Mutating a nanobody against a bacterial ribonuclease P protein

The target was the protein component of ribonuclease P, the enzyme that trims precursor tRNAs, from an Anaerolineae bacterium. Its site was a mostly helical surface together with the C-terminal end of the chain.

Target sequence: MRRDWRLRRRADFQRLRLNGRTVRLPTLVLSLIGNGSEQNRYGVIVSKQIGGAVVRNRVRRRLREVLRMLHPYLKTGFDMALIARVGIVERPYAELQRTVIELTRRAGLLQESML

Starting nanobody sequence: QVQLVESGGGLVQPGGSLRLSCAASGFNFKRYLMNWYRQVPGQGLEWVTSIGKESPAYYADSVKGRFTVSRDNPKSTVSLQMNSLKPEDTGVYYCMALNIRSSIEFHWGQGTQVTVSS

Predicted starting complex, target first:
């Protein structure tokens, strides 16, 4: 994932937590807020409940890859974070893709003219 | 059985051209957004272009003006004309079909290798 597409600062994640809108599915949650710019920024949150460091890093990499794949289909101007739940670790890559697409659809983030 | 089969890859010198084709079967092709992605060595999957069912085309900045996508709904094919090829265009090119209007359906091809090298 490109570095300028990443949410990195604690304050940005805190703004999402305090002021963001949330869309939920059993294994994955999407939090989003408008950011006043032309560029989307993406974060991935994986709690220690998910597993050890190796497992959490794998979940982060897989979810970042899905976001990169979806980036062209998304409306611009949002900060967003995916929050992983325990049931996600063993999911096939195709199921991760479906879940993130569904979350972004429910959130109204899909670019309708393109789709 | 759903299939997407890419063809037309190969070795070409910088500045050259290739035309990729993707033949689809086993689903209602005309209802899908058709896409090309590429896997570049040492990097993740990169979106290249999309073409909607009513023919609007969308391109990544890195390929605009050099690549042209087209589709033939009666033949269930999507094509990618690649001109002015550069070494950074090297990768495995994948065709992908996406439909999200009623349910989330997507299908990936197995890819075709494009190598741009002196």

All structures and binding effects described here were predicted by computation, and none was measured in a laboratory. Numbering is sequential along each chain and follows no antibody scheme.

In the starting model, binder L33, N35, Y37 and L98 surrounded target Y73, while framework residues Y37, W47 and W108 covered target M69 and P72. In CDR3, I100 lay against target L110 and L115 and hydrogen-bonded through its backbone to target R105. Binder I104 and F106 rested along the target helix bearing Q97, R98 and I101.

Design 1 combined N35D, I100Y, S102G and I104Y, and predicted affinity decreased sharply. No reliable pose emerged, so the new contacts were unknown. A charge beside target Y73 or bulky rings replacing the packed isoleucines could have been responsible, but the mutations could not be separated.

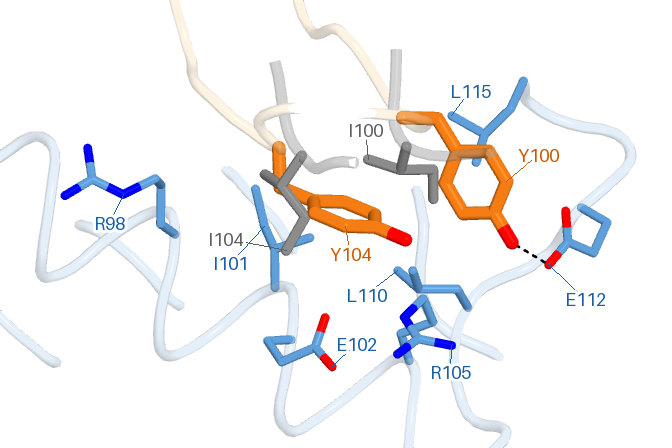
I104Y and I100Y near target R98, I101, R105 and L115, with old side chains gray, new ones orange and target residues blue. Each close-up shows one of several predicted models, with close polar atoms joined by dashes; the text goes by what most predictions agree on, which may be fewer bonds.

Design 2 made F106L in the starting sequence, which was computed to be favorable. The phenylalanine had touched target A94, Q97, R98 and I101, whereas leucine kept only Q97. Neighboring residues lost some packing too, but hydrogen bonds appeared from binder W108 to target Q97 and from the binder S102 backbone to target R105. The smaller side chain may have let CDR3 settle into better bonding geometry. This became the current lead.

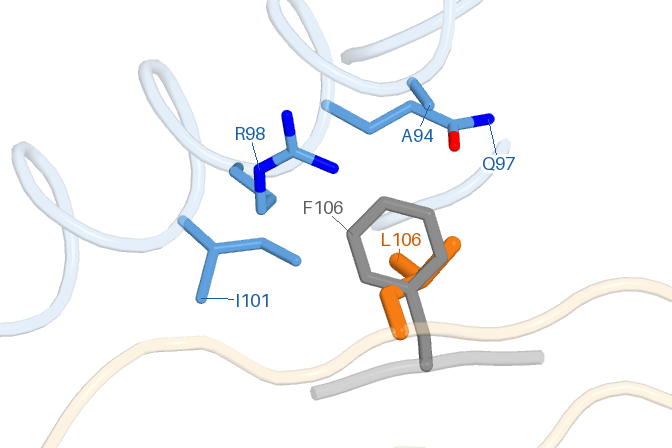
F106L beside target A94, Q97, R98 and I101.

Design 3 added Y58F, I104V, E105D and L106V to the current lead. The modelled interaction got much weaker. The nanobody adopted another pose, with CDR2 position 58 moving from target M114 to R68, M69 and P72. Binder V104 only grazed target R98, where isoleucine had covered R98, I101 and E102. Shortening the CDR3 side chains together may have loosened their hold on that helix.

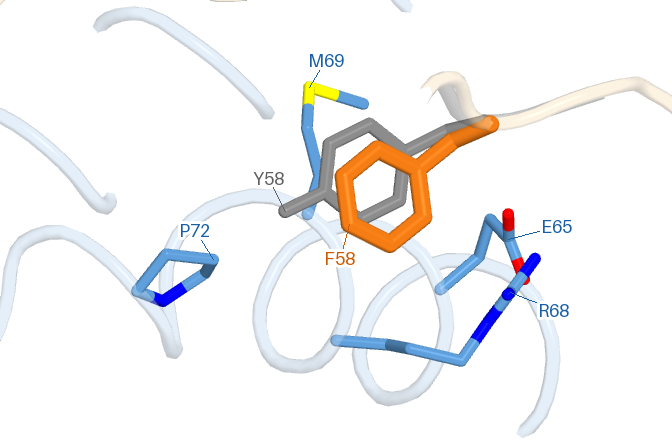
Y58F with target R68, M69 and P72, the old binder laid onto the new pose.

Design 4 carried N35Y, Y58F, L98I and L106V, and predicted affinity stayed about level. In a shifted pose, binder position 35 exchanged its hydrogen bond to target Y73 for one to the M69 backbone, and binder F58 reached target P72 and Y73 as well as M114. Framework Y37 left its hydrogen-bond partners for target Y93. Gains and losses apparently balanced, and the current lead was kept.

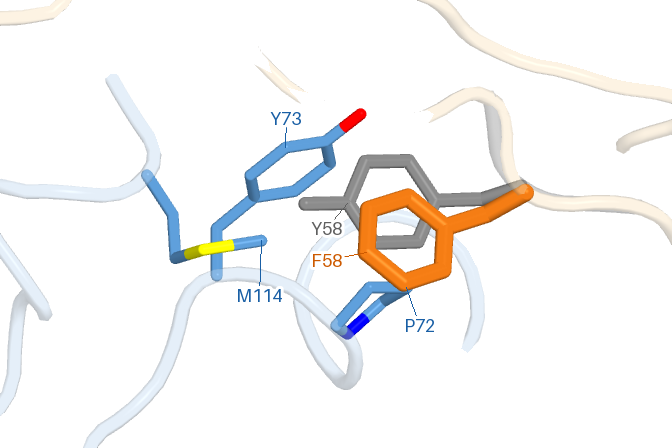
Y58F with target P72, Y73 and M114, the old binder superimposed on the new pose.

Design 5 tested Y32F in CDR1, and the predicted effect was neutral. Neither ring made steady contact with the target, which probably explained why the hydroxyl was dispensable. The mutation was not carried forward.

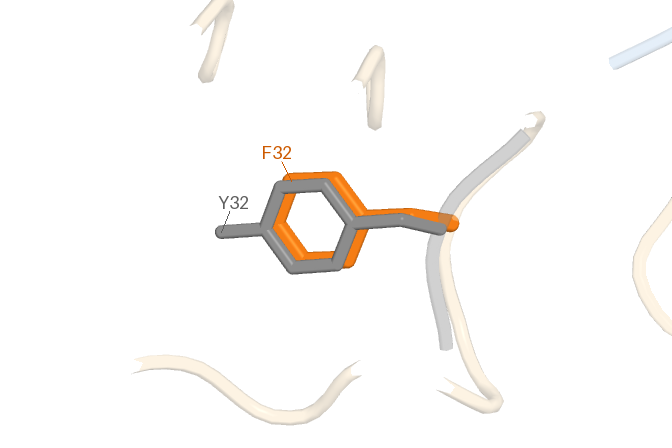
Y32F, with no target residue close enough to draw.

Design 6 brought together L33V, S50W, K53N and I100P, a set computed to be strongly unfavorable. The pose changed: binder position 33 left target Y73 and joined W50 against target M69, while binder N53 made a backbone hydrogen bond to target Y73. Binder P100 lay on target M114, and that position's bond to target R105 was gone. Proline's constrained backbone or tryptophan's bulk might have disfavored the earlier arrangement.

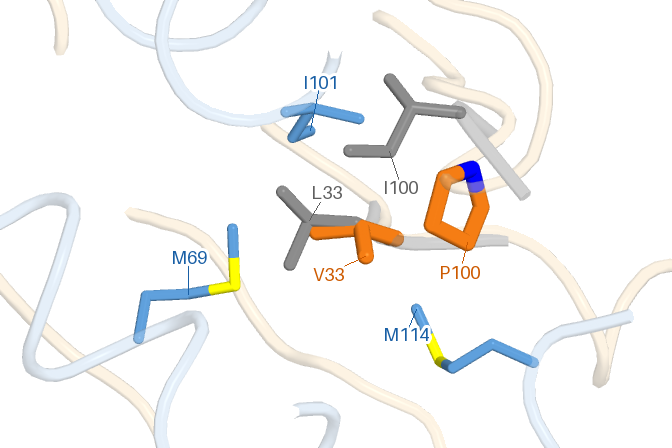
I100P and L33V with target M69, I101 and M114, the old binder laid onto the new pose.

Design 7 introduced L98F in CDR3, and predicted affinity decreased. Leucine had only brushed target I101 and L115, while phenylalanine pressed against both and against Y73. However, the hydrogen bonds gained in design 2, to target Q97 and R105, disappeared. The ring seemed to add packing at the expense of nearby polar contacts.

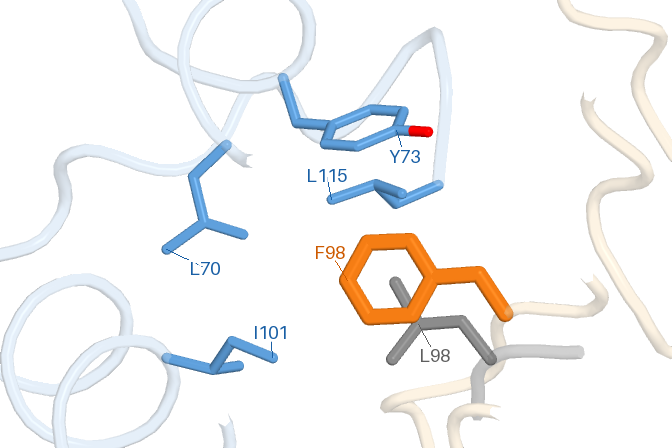
L98F among target L70, Y73, I101 and L115.

Design 8, the single mutation I104M, was expected to hurt considerably. Methionine retained target R98 and E102 but lost I101. Binder I100 picked up some packing, yet both it and S102 lost their backbone bonds to target R105. The branched isoleucine probably braced CDR3 against the helix in a way that flexible methionine could not.

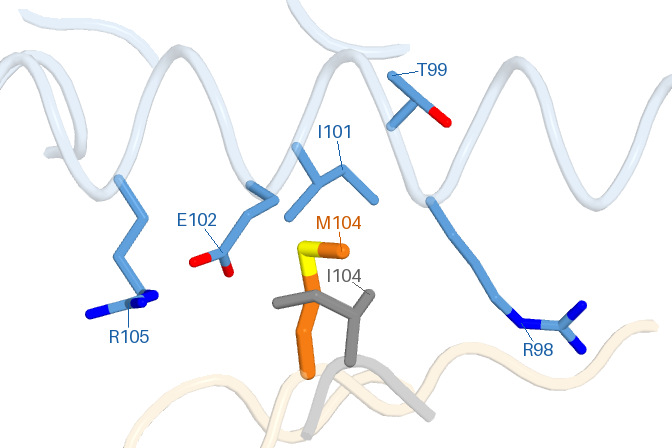
I104M against target R98, I101, E102 and R105.

Design 9 placed L33Y in CDR1, with a strongly negative predicted effect. Tyrosine kept the contact with target Y73 and added M114, but hydrogen bonds were lost from binder Y37 to target Y73 and from binder S102 to target R105. A large ring here may have crowded the interface.

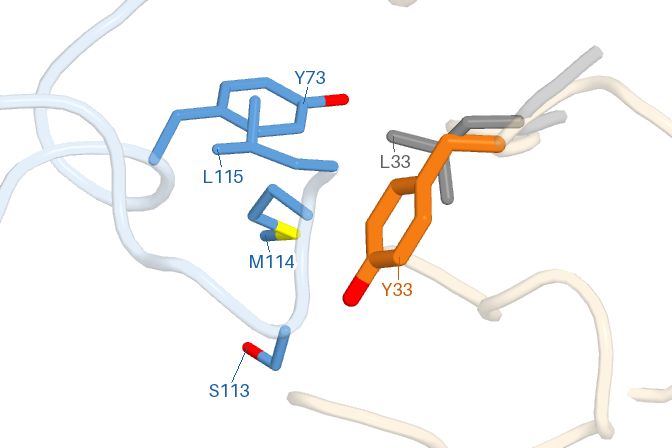
L33Y near target Y73, S113, M114 and L115.

Design 10 combined L33A, G52S, I100V and S102D, and the modelled interaction got stronger. Binder A33 touched target L115 instead of Y73, and S52 met target M114 where glycine had made no steady contact. Binder V100 added packing with target R105 and L110, and both it and D102 preserved the backbone bonds to R105. Binder Y58 gained hydrogen bonding to target S113, although binder Y37 lost its bond to target Y73. A closer fit around the target's C-terminal residues was a plausible cause, with no mutation isolated. All four joined F106L in the current lead.

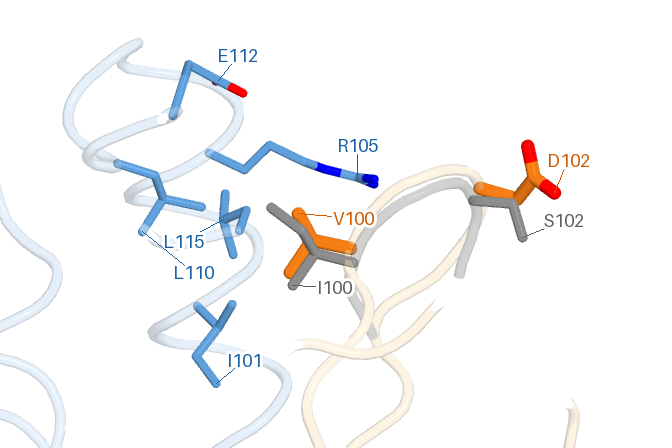
I100V and S102D with target I101, R105, L110 and L115.

Design 11 applied P56T, A57P, D102S and S103R to this new lead, leaving predicted affinity essentially unchanged. The two CDR2 positions made no lasting target contact before or after. Binder position 102 lost its backbone bond to target R105, and position 103 still only skimmed that arginine. The bond therefore seemed dispensable in this background. The current lead stayed.

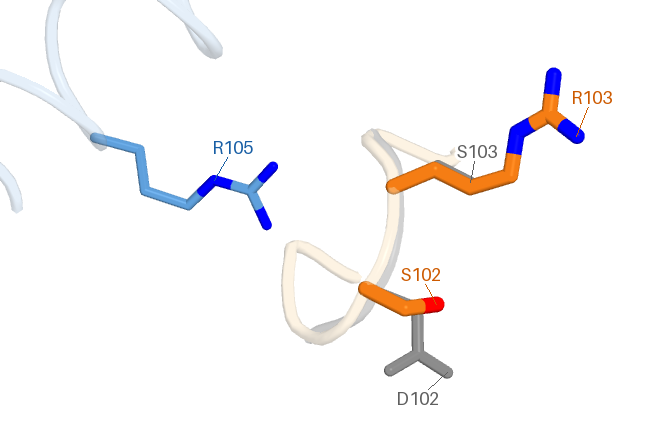
D102S and S103R beside target R105.

Design 12 made N35I in CDR1 and was computed to be neutral. Isoleucine could not supply asparagine's hydrogen bond to target Y73 and leaned on target M69 instead. As the pose shifted, the framework gave up contacts with target R68, P72 and the M69 backbone, but found target Y93 and Q97. This looked like an even trade, and it was not adopted.

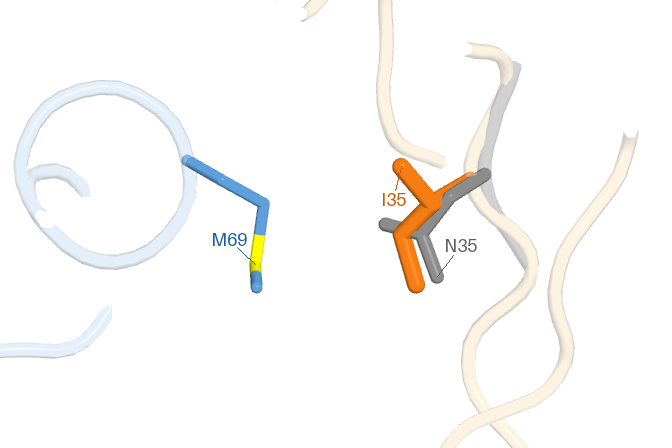
N35I with target M69, the old binder superimposed on the new pose.

Design 13 carried S50F, Y58F, R101F and S103T, and predicted affinity decreased greatly. Binder F50 filled space against target Y73, M114 and L115, where serine had made little contact. Binder position 58 lost its hydrogen bonds to target S113, and F101 exchanged a backbone bond to target R105 for packing against E112 and L115. Binder S52 also came off target M114. The added rings may have disrupted an already close fit.

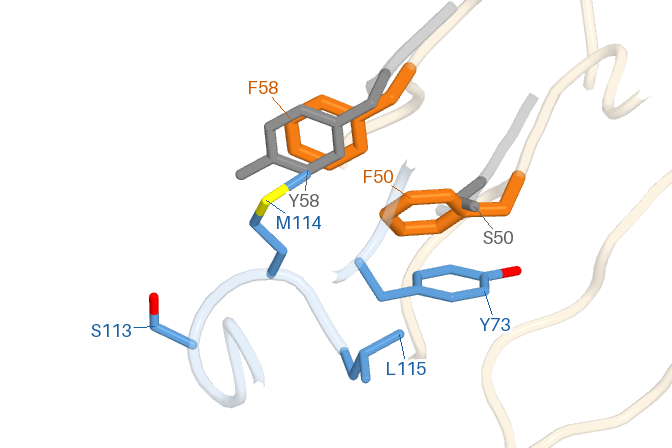
S50F and Y58F with target Y73, S113, M114 and L115.

With S52N, Y58F, R101G and D102S in design 14, the modelled interaction was about as strong as before. Binder F58 again lacked hydrogen bonds to target S113, but N52 now bonded to that residue's backbone, perhaps compensating. Binder G101 and S102 kept their backbone bonds to target R105, though V100 lost its own, suggesting that charged side chains were not essential at 101 and 102. The current lead was retained.

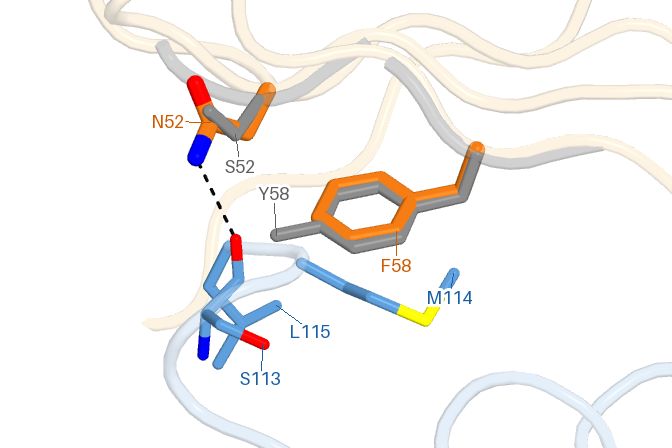
S52N and Y58F near target S113, M114 and L115.

Design 15 tested S52R alone in CDR2, and the predicted effect was negative. Arginine reached target L115 in addition to M114, and binder S50 and R101 gained hydrogen bonds. However, binder Y58 lost its packing on target S113 and its bond to that residue's backbone, and binder V100 stopped packing against target R105. The long side chain may have displaced contacts worth more than those gained.

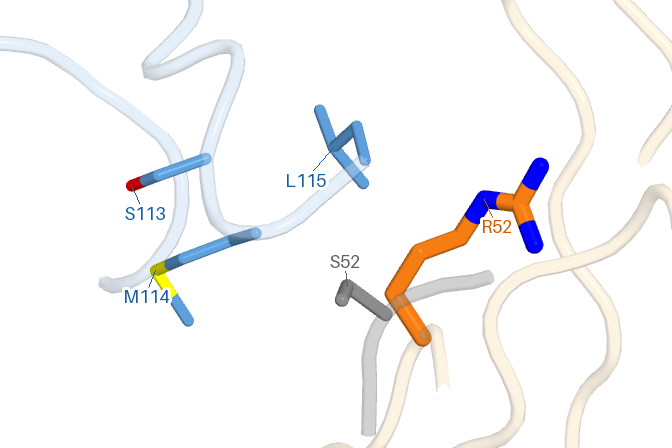
S52R beside target S113, M114 and L115.

Design 16 combined Y58R, L98F, V100A and R101K and was computed to be unfavorable. Binder R58 left target S113 and bonded to the target P72 backbone, while binder F98 extended that position's packing to target L70 and I101. Binder A100 no longer packed against target R105 or L110, and K101 lacked the backbone bond to R105. The result agreed with that of L98F alone, although any of the four could have contributed.

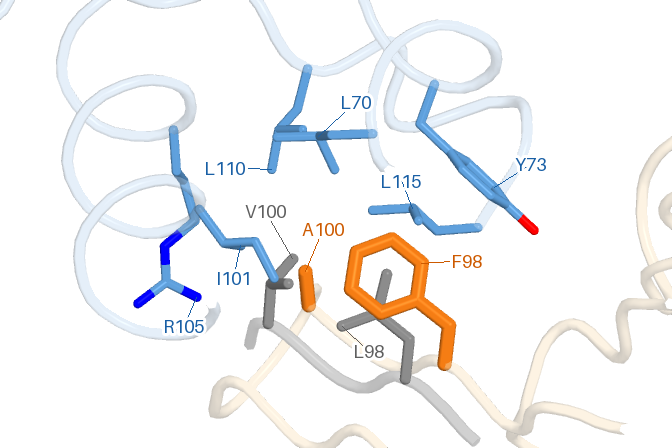
V100A and L98F with target Y73, I101, R105, L110 and L115.

Design 10 was the best overall, carrying L33A, G52S, I100V, S102D and F106L. Its predicted affinity was far above that of the starting nanobody, and its interface was modelled with confidence.

Final sequence: QVQLVESGGGLVQPGGSLRLSCAASGFNFKRYAMNWYRQVPGQGLEWVTSISKESPAYYADSVKGRFTVSRDNPKSTVSLQMNSLKPEDTGVYYCMALNVRDSIELHWGQGTQVTVSS

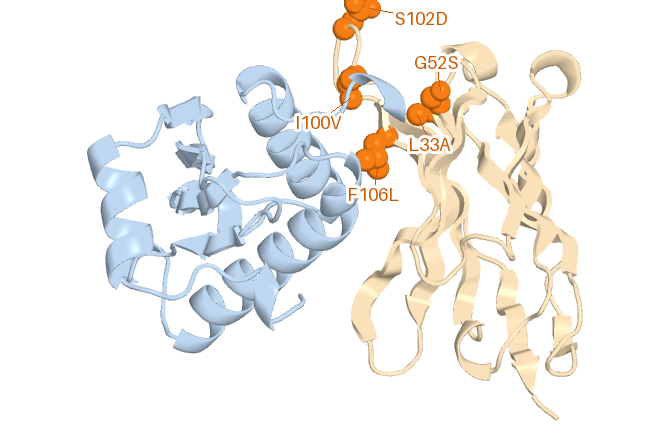
The final complex, with the target pale blue, the binder pale orange and side chains that differ from the start as orange spheres.

The predictions favored a binder that covered target M69 and P72 with framework aromatics Y37, W47 and W108, and met target Y73 with N35 and L98. In CDR3 they favored moderately sized aliphatic side chains: valine at 100 against target L110 and L115, isoleucine at 104 over target I101, and leucine at 106 beside target Q97. Target R105 was hydrogen-bonded by the backbone of binder positions 100 to 102, with some latitude in the side chains at 101 and 102. Around target S113 to L115, the preferred combination was a small residue at binder position 33, a short polar one at 52 and a hydrogen-bonding tyrosine at 58.

The predictions argued against tyrosine at binder position 33, arginine at 52, methionine at 104 and phenylalanine at 98 or 106. Aromatics at 50 and proline at 100 were also suspect, though tested only alongside other mutations. On this surface, extra packing from a larger side chain tended to lower predicted affinity when it cost hydrogen bonds to target Q97, R105 or S113.